User: The target is PadR, a PadR family transcriptional regulator from Armatimonadota, or possibly one domain of it.

Target sequence: MARELPRNDIPVFVLAVLESGPAHGYAIAREIDRRCDGGLVLRDGALYPALRALEDDGLIVGEWQPSTESGGPPRKTYRLTDEGKLEATRRATLWRSYAKNVERILGTLGGQDAEPAI

Starting nanobody (VHH): EVQLLESGGGEVQPGGSLRLSCAASGFTVSSYYMSWYRQAPGKQREWVSTITAGGKLFYAESVKGRFTISRDNAKNTLYLQMSSLRAEDTAVYYCAKVKPQYYDTQNEDNQYWGQGTLVTVKP

Modelled complex:
């Protein structure tokens, strides 16, 4: 079952995708879907507000590029700024620390290798 | 449910003007990229103009300087003001909303479309 991406987590996922290189919004959305194998879903209209907020904060920059096809609409390509690269690392480190602590709290509860209690 | 309803088409003399409207429901127009496309008889649908969520405007070269895209957020309506119309502008005009996960408006399968409104520029 696909779960909706939590709104507060979308910005760090965008930063993580752009760590691999510049991308336009469609490519960012598709890459999140690919990395999650469809397990997490972007809600309608959630990605663009995250991109705007990251751009307003100076963590990403977008450049309009003309279509390489005849007469199509231009596309906006995003990349990390130097501040964005640092912030991506900081948020990823904090997330990994949080996830490790969650695993400690959960122990074997809900794990695939959990043994039944007797 | 996303719904787009175009209106304002009709017959006009060369050099004339028309204003097309696209009433939107099921979403807020100013939150998305909105576009106009057109399809002449026997031709592929072609891009005409786009207004981004941030209000940046883009036009196909063939209509630049003659057409103006705009929106009225209070009425949740997209507009296309057409002037200096020519015979080659004769087409069915479509309002389009970019699907949330697809910001590449070059792929017709990735957009929601209205029913279209016919513009005929008399010879």
């Amino acid at each position: 079952m696909a779960r909706e991406l939590p709104r507060n987590d979308i910005p760090v996922f965008v930063l993580a995708v752009l760590e691999s290189g510049p991308a336009h919004g469609y490519a960012i959305a598709r890459e999140i879907d690919r990395r999650c194998d469809g397990g997490l879903v972007l809600r309608d209209g959630a990605l663009y507000p995250a991109l705007r907020a990251l751009e307003d904060d100076g963590l990403i920059v977008g450049e309009w590029q003309p279509s390489t096809e005849s007469g199509g609409p231009p596309r906006k390509t995003y990349r990390l700024t130097d501040e964005g690269k640092l912030e991506a690392t900081r948020r990823a480190t904090l997330w990994r620390s949080y996830a490790k602590n969650v695993e400690r709290i959960l122990g074997t509860l809900g794990g695939q290798d959990a043994e039944p209690a007797i | 449910e996303v719904q787009l309803l175009e209106s304002g088409g009709g017959e006009v003399q060369p050099g004339g003007s028309l204003r097309l409207s696209c009433a939107a429901s099921g979403f807020t127009v100013s939150s998305y990229y909105m576009s106009w496309y057109r399809q002449a008889p026997g031709k592929q649908r072609e891009w005409v103009s786009t207004i981004t969520a941030g209000g940046k405007l883009f036009y196909a070269e063939s209509v630049k300087g003659r057409f103006t895209i705009s929106r009225d957020n209070a009425k949740n309506t997209l507009y296309l003001q057409m002037s200096s119309l020519r015979a080659e502008d004769t087409a069915v005009y479509y309002c389009a909303k970019v699907k949330p996960q697809y910001y590449d408006t070059q792929n017709e399968d990735n957009q929601y479309w209205g029913q279209g409104t016919l513009v005929t520029v008399k010879p």

What does the site look like?

Reply: On the target, it spans helical residues Tyr26, Asp44, Tyr48, Leu51, Arg52 and Glu55; strand residues Trp64, Gln65, Arg75, Lys76 and Tyr78; and loop residues Pro66, Ser67, Gly72, Pro73 and Pro74. Numbering is sequential along each chain, not by an antibody scheme. All structures and binding changes here are computed, not measured. Each design is compared with the baseline, the best design so far.

User: The starting nanobody has no reliable pose, so its contacts are unknown. True or false: Phe58→His, in its CDR2, strengthens predicted binding.

Reply: False; predicted binding gets weaker. This design cannot be placed reliably either. Histidine is smaller and more polar than phenylalanine, so the position may prefer a large hydrophobic ring.

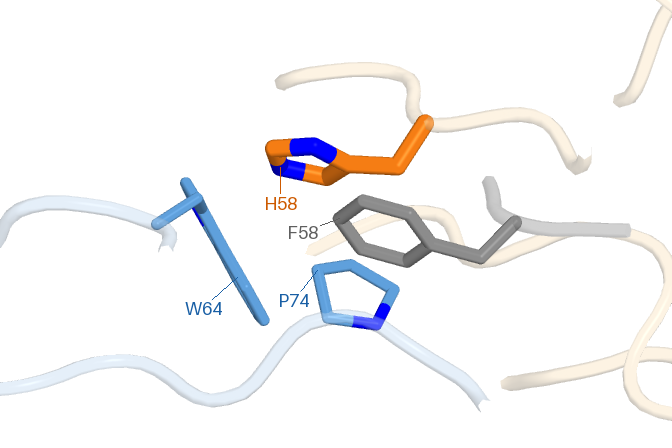
Binder Phe58→His, with the old side chain in gray, the new one in orange, and target Trp64 and Pro74 in blue. The close-ups each come from a single predicted structure, whose polar contacts are dashed; the text goes by what most predictions agree on, which may be fewer bonds.

User: Describe the predicted binding consequence of Tyr33→Trp, in CDR1.

Reply: Decline. The pose remains uncertain, so contacts offer no explanation. Tryptophan may be too bulky here, and it lacks tyrosine's hydroxyl.

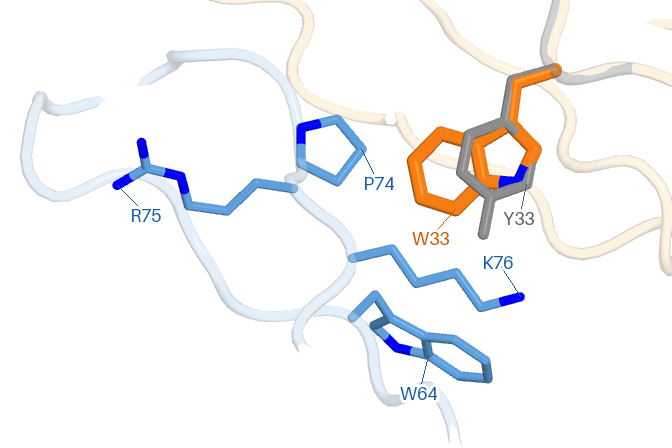
Binder Tyr33→Trp, with target Trp64, Pro74, Arg75 and Lys76.

User: Report the expected binding outcome of Tyr102→Met, in CDR3, relative to the baseline.

Reply: Likely comparable, so tyrosine stays. Neither design has a dependable pose, and the tie says little about what the ring could contribute in a well-defined interface.

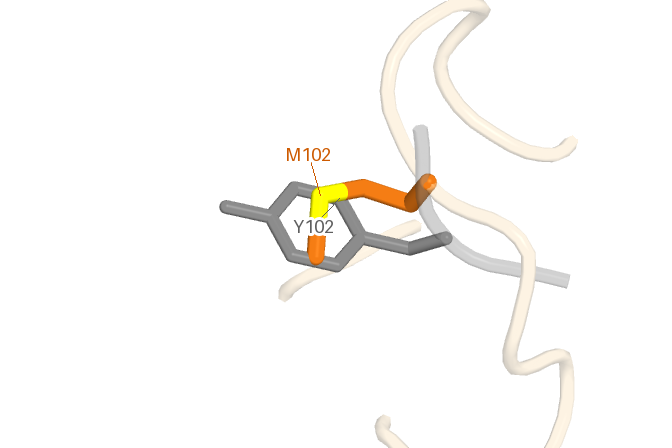
Binder Tyr102→Met, with no target residue close enough to be drawn.

User: Is Asp104→Tyr, also in CDR3, an improvement over the baseline?

Reply: No, it is a predicted step backward. There are no trustworthy contacts to inspect. A small carboxylate becomes a large neutral ring, so either lost charge or added bulk could be responsible.

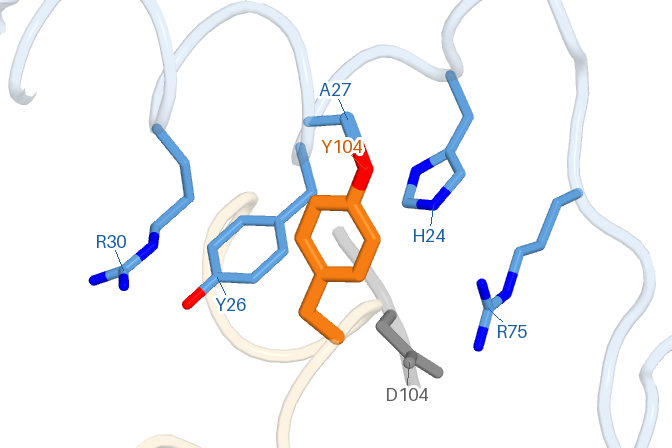
Binder Asp104→Tyr, with target His24, Tyr26, Ala27, Arg30 and Arg75.

User: Does Phe58→Met, in CDR2, make the association less stable?

Reply: Yes, the modelled association becomes less stable, with the pose still unresolved. Methionine is hydrophobic but flexible, which suggests that hydrophobicity alone cannot replace phenylalanine's flat, rigid face.

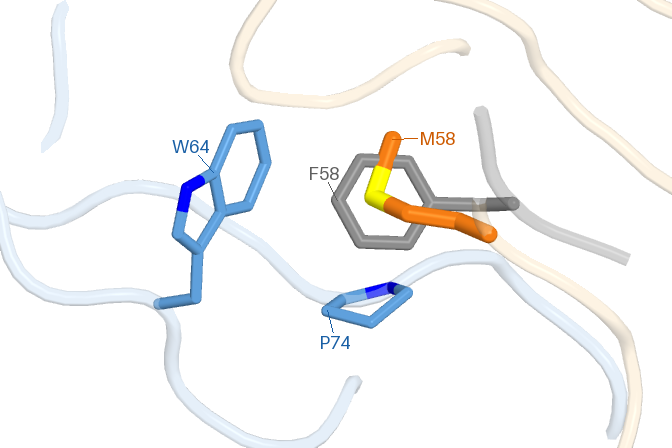
Binder Phe58→Met, with target Trp64 and Pro74.

User: True or false: Asp104→Leu, in CDR3, strengthens binding.

Reply: False; binding is expected to weaken, and placement remains doubtful. Leucine is much closer to aspartate in size than tyrosine is, so the missing carboxylate is the simpler explanation for both losses.

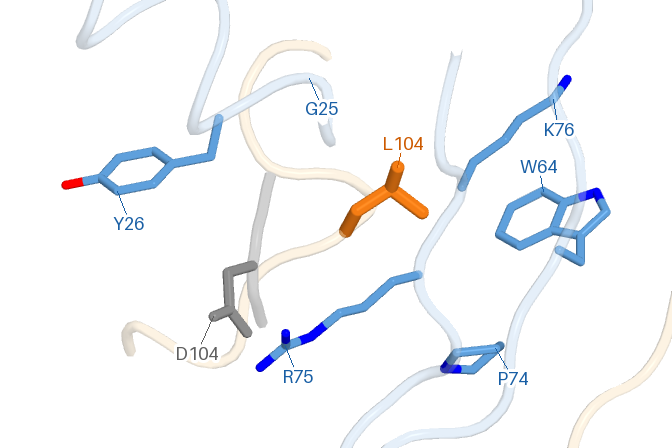
Binder Asp104→Leu, with target Gly25, Tyr26, Trp64, Pro74, Arg75 and Lys76.

User: What is the predicted effect of Gly54→Gln, in CDR2, on binding?

Reply: None. Adding a polar side chain and restricting the backbone seems tolerated, though there is no credible pose to show why. The baseline keeps glycine.

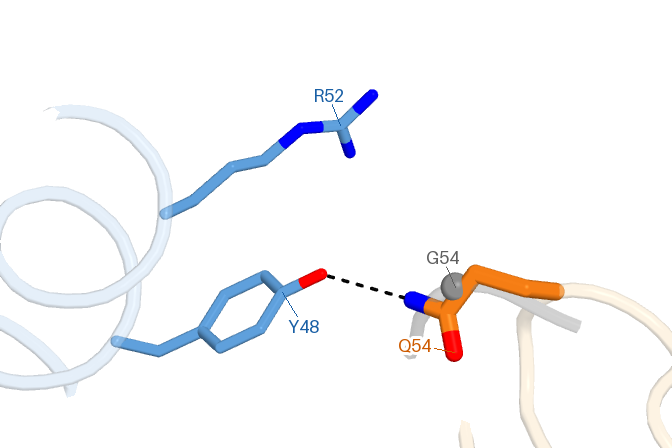
Binder Gly54→Gln, with target Tyr48 and Arg52.

User: What is the expected outcome of Phe58→Leu, in CDR2, relative to the baseline?

Reply: Likely impaired, again without a settled pose. Branched leucine joins histidine and methionine in falling short, supporting the inference that this position needs both aromatic shape and hydrophobicity.

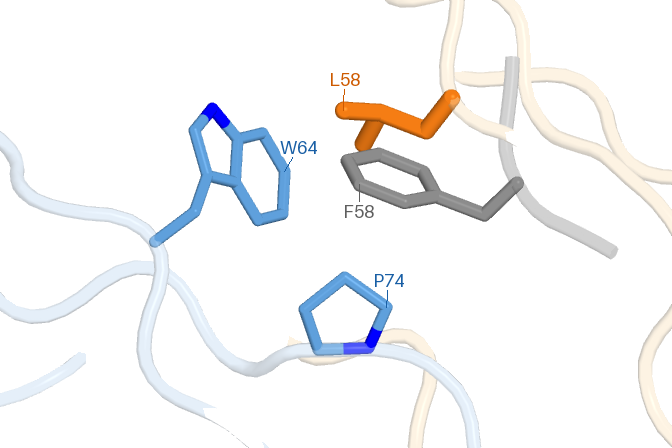
Binder Phe58→Leu, with target Trp64 and Pro74.

User: Does Lys56→Met, in CDR2, improve on the baseline?

Reply: No, predicted binding is on par. This design can be placed, with Met56 resting against target Trp64. Methionine generally suits an aromatic neighbor, but here the contact brings no evident net gain, and lysine stays.

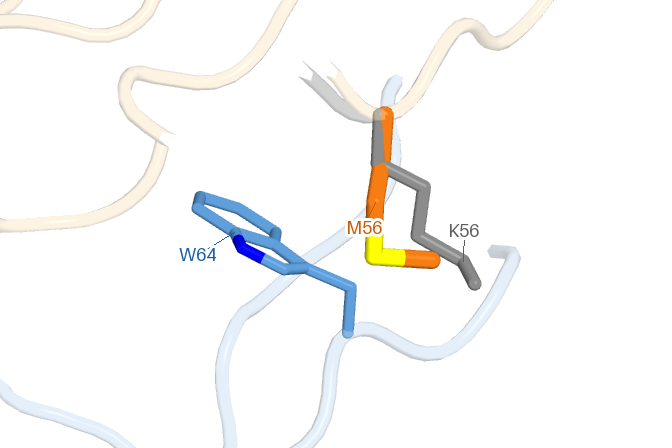
Binder Lys56→Met, with target Trp64.

User: Val98 lies in CDR3, its contacts unknown. Does Val98→Leu make the association less stable?

Reply: No, the computed association becomes more stable, and this design is the new baseline. It has a defined pose, in which Leu98 only grazes target Trp64. So light a contact hardly explains the gain; the longer side chain may also help support CDR3.

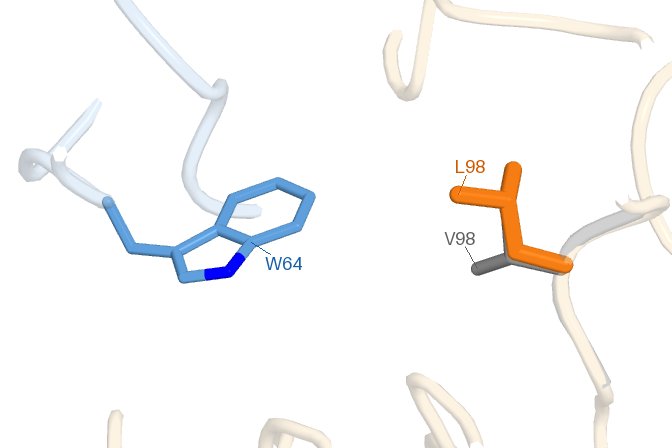
Binder Val98→Leu, with target Trp64.

User: In this baseline, binder Tyr33 lies against target Trp64 and Pro74 and hydrogen-bonds to the Pro74 backbone. True or false: Tyr33→Phe strengthens binding.

Reply: False; predicted binding weakens, and the pose becomes uncertain. Phenylalanine keeps the ring but lacks the hydroxyl, so it plausibly takes up the same room without the compensating hydrogen bond.

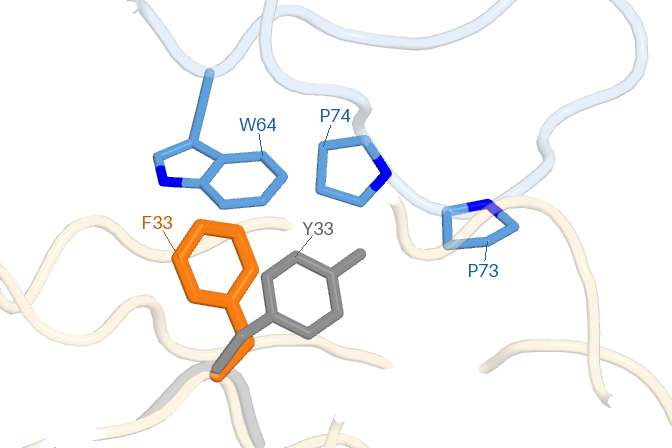
Binder Tyr33→Phe, with target Trp64, Pro73 and Pro74.

User: Thr105, in CDR3, touches target Trp64 and hydrogen-bonds to the Pro74 backbone. Give a verdict on the predicted consequence of Thr105→Leu.

Reply: Decline. Leu105 contacts target Trp64, Pro73 and Pro74, but the hydrogen bond is gone. Binder Tyr33 also loses its bond and packing with target Pro74, and binder Tyr103 leaves target Tyr26. Small, polar threonine probably holds the loop in a way that extra hydrophobic contact cannot.

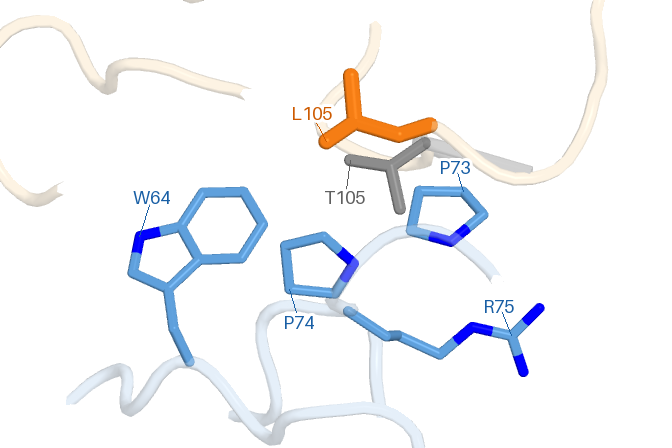
Binder Thr105→Leu, with target Trp64, Pro73, Pro74 and Arg75.

User: Tyr103, in CDR3, sits against target Gly25, Tyr26 and Leu47. Report the expected outcome of Tyr103→Asp.

Reply: Likely impaired relative to the baseline, and the nanobody can no longer be placed with confidence. A short, charged side chain is probably a poor substitute for a ring against this largely nonpolar patch.

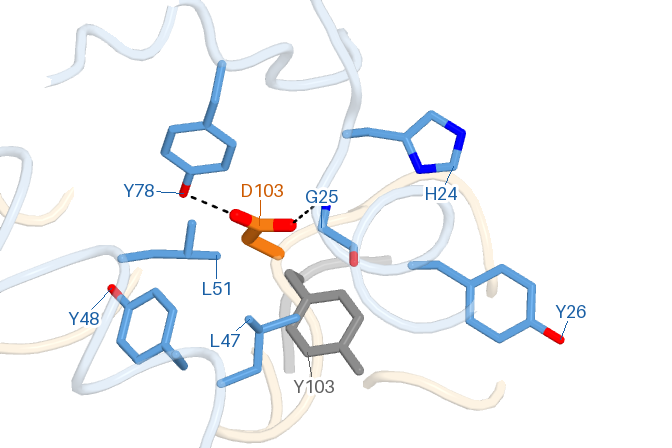
Binder Tyr103→Asp, with target residues including Gly25, Tyr26, Leu47 and Tyr48.

User: Gln106, in CDR3, hydrogen-bonds to the backbone of target Pro73 and leans on Pro73 and Arg75. Is Gln106→Asp an improvement?

Reply: No, it is a step backward in the predictions, with no reliable pose. Despite the nearby arginine, the negative charge does not pay off. Aspartate is shorter and cannot donate a side-chain hydrogen bond to proline's carbonyl, which may explain the loss.

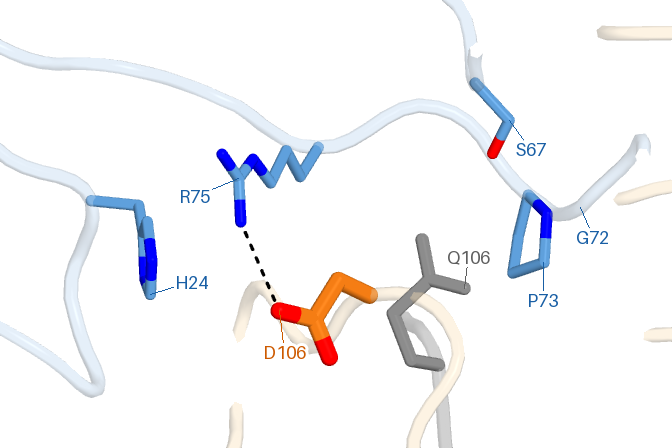
Binder Gln106→Asp, with target His24, Ser67, Gly72, Pro73 and Arg75.

User: Starting from those same contacts, does Gln106→Leu make the association less stable?

Reply: Yes, modelled stability drops, and the pose is again unclear. Leucine offers packing but no side-chain donor. Both replacements thus point to glutamine's amide as the useful feature.

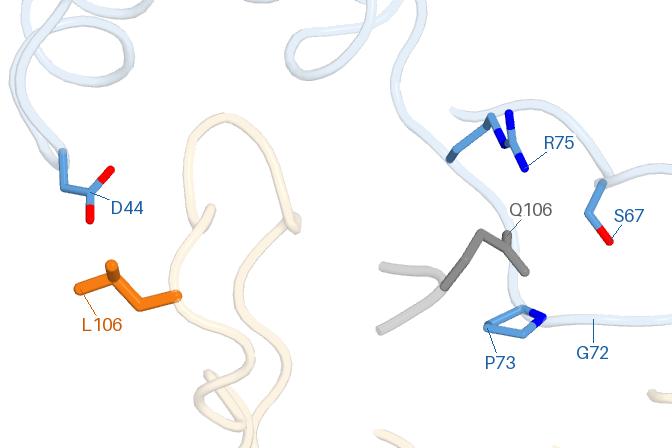
Binder Gln106→Leu, with target Asp44, Ser67, Gly72, Pro73 and Arg75.

User: Binder Tyr33 still contacts target Trp64 and Pro74, including the backbone hydrogen bond. True or false: Tyr33→Leu strengthens binding.

Reply: True, predicted binding improves, and the mutation joins Val98→Leu in the baseline. Leu33 keeps only the contact with target Trp64, against which binder Leu98 now packs properly. Binder Tyr103 moves from target Gly25, Tyr26 and Leu47 to Lys76 and Tyr78. Since tryptophan and phenylalanine both fare worse than tyrosine, a ring may be awkward here, partly redeemed by the hydroxyl, while smaller leucine lets the interface settle around Trp64.

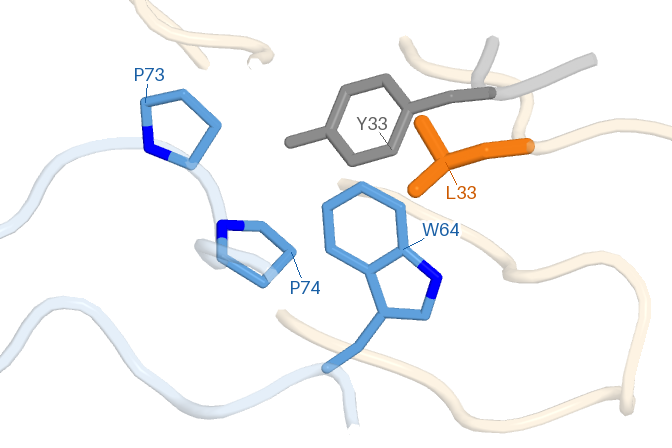
Binder Tyr33→Leu, with target Trp64, Pro73 and Pro74.

User: Binder Phe58 now lies across target Trp64, Gln65, Pro66 and Pro74. What is predicted for Phe58→Leu on this baseline?

Reply: Decline. Leu58 reaches only target Pro74, and binder Thr105 loses contact with target Pro73. The broad phenyl ring appears to bridge the target's strand and loop, consistent with the earlier losses at this position.

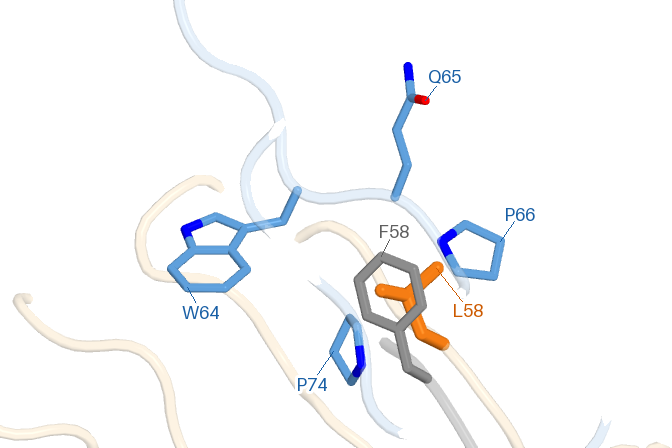
Binder Phe58→Leu, with target Trp64, Gln65, Pro66 and Pro74.

User: Pro100, in CDR3, hydrogen-bonds through its backbone to target Arg52. Report the expected outcome of Pro100→Asp.

Reply: Likely improved by a large margin, making this the new baseline. Asp100 forms a salt bridge with target Arg52. Binder Gln101 gains a hydrogen bond to target Lys76, and binder Tyr102 settles against target Leu51 and Arg52, while binder Tyr103 gives up target Lys76 and Tyr78. The charge pairing probably anchors CDR3 to the helix, and removing proline's constraint may help the loop adjust.

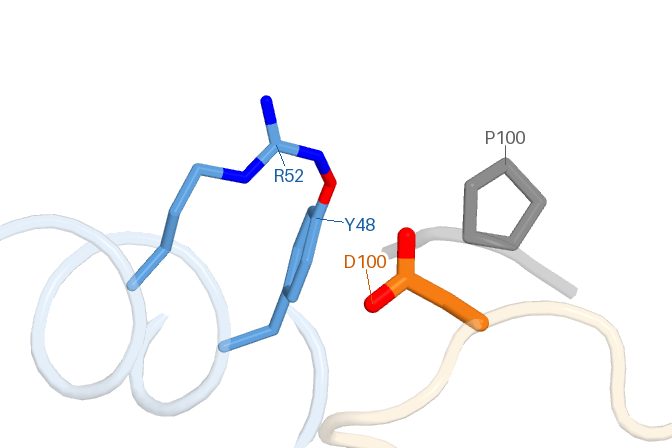
Binder Pro100→Asp, with target Tyr48 and Arg52.

User: Which design is best overall?

Reply: The one carrying Tyr33→Leu/Val98→Leu/Pro100→Asp. Its predicted binding is far better than the starting nanobody's, although confidence in the modelled interface is only moderate.

Its sequence: EVQLLESGGGEVQPGGSLRLSCAASGFTVSSYLMSWYRQAPGKQREWVSTITAGGKLFYAESVKGRFTISRDNAKNTLYLQMSSLRAEDTAVYYCAKLKDQYYDTQNEDNQYWGQGTLVTVKP

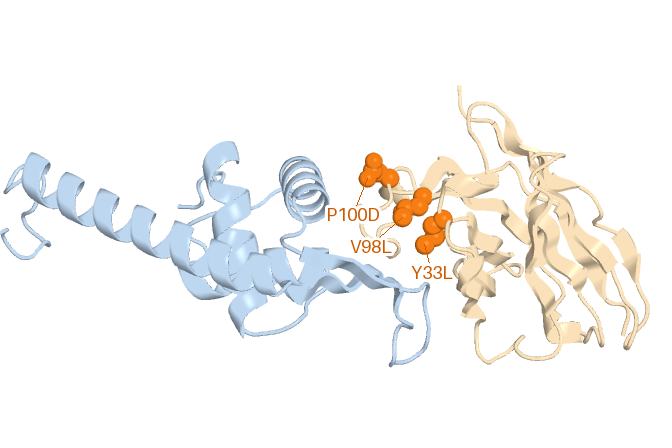
The whole complex, with the target in pale blue, the binder in pale orange and the side chains of Tyr33→Leu/Val98→Leu/Pro100→Asp as orange spheres.

User: What does this target want from a binder?

Reply: The predictions favor well-fitted hydrophobic cover for target Trp64: leucines at binder positions 33 and 98, and phenylalanine at 58, which also reaches the neighboring prolines. Along the target's Pro73 and Pro74 backbone, they favor hydrogen-bond donors, supplied by binder Gln106 and Thr105.

They also favor acidic partners for the target's arginines. Binder Asp100 pairs with Arg52, and binder Asp104 pairs with Arg75 in the final model, which may explain why replacing it hurts. Binder Tyr103 ends up against target Tyr48, and binder Tyr102 lies along the same helix and hydrogen-bonds to target Glu55, though methionine at 102 ties in the starting design. Framework Trp47 covers target Gly72 through Pro74, but no mutation tests its importance.

The predictions argue against replacing the binder's ring at 58, putting phenylalanine or tryptophan at 33, or trading the polar groups at 104, 105 and 106 for hydrophobic bulk. They also disfavor aspartate at 103 and 106: negative charge appears useful where it meets an arginine without sacrificing a packing ring or a hydrogen-bond donor.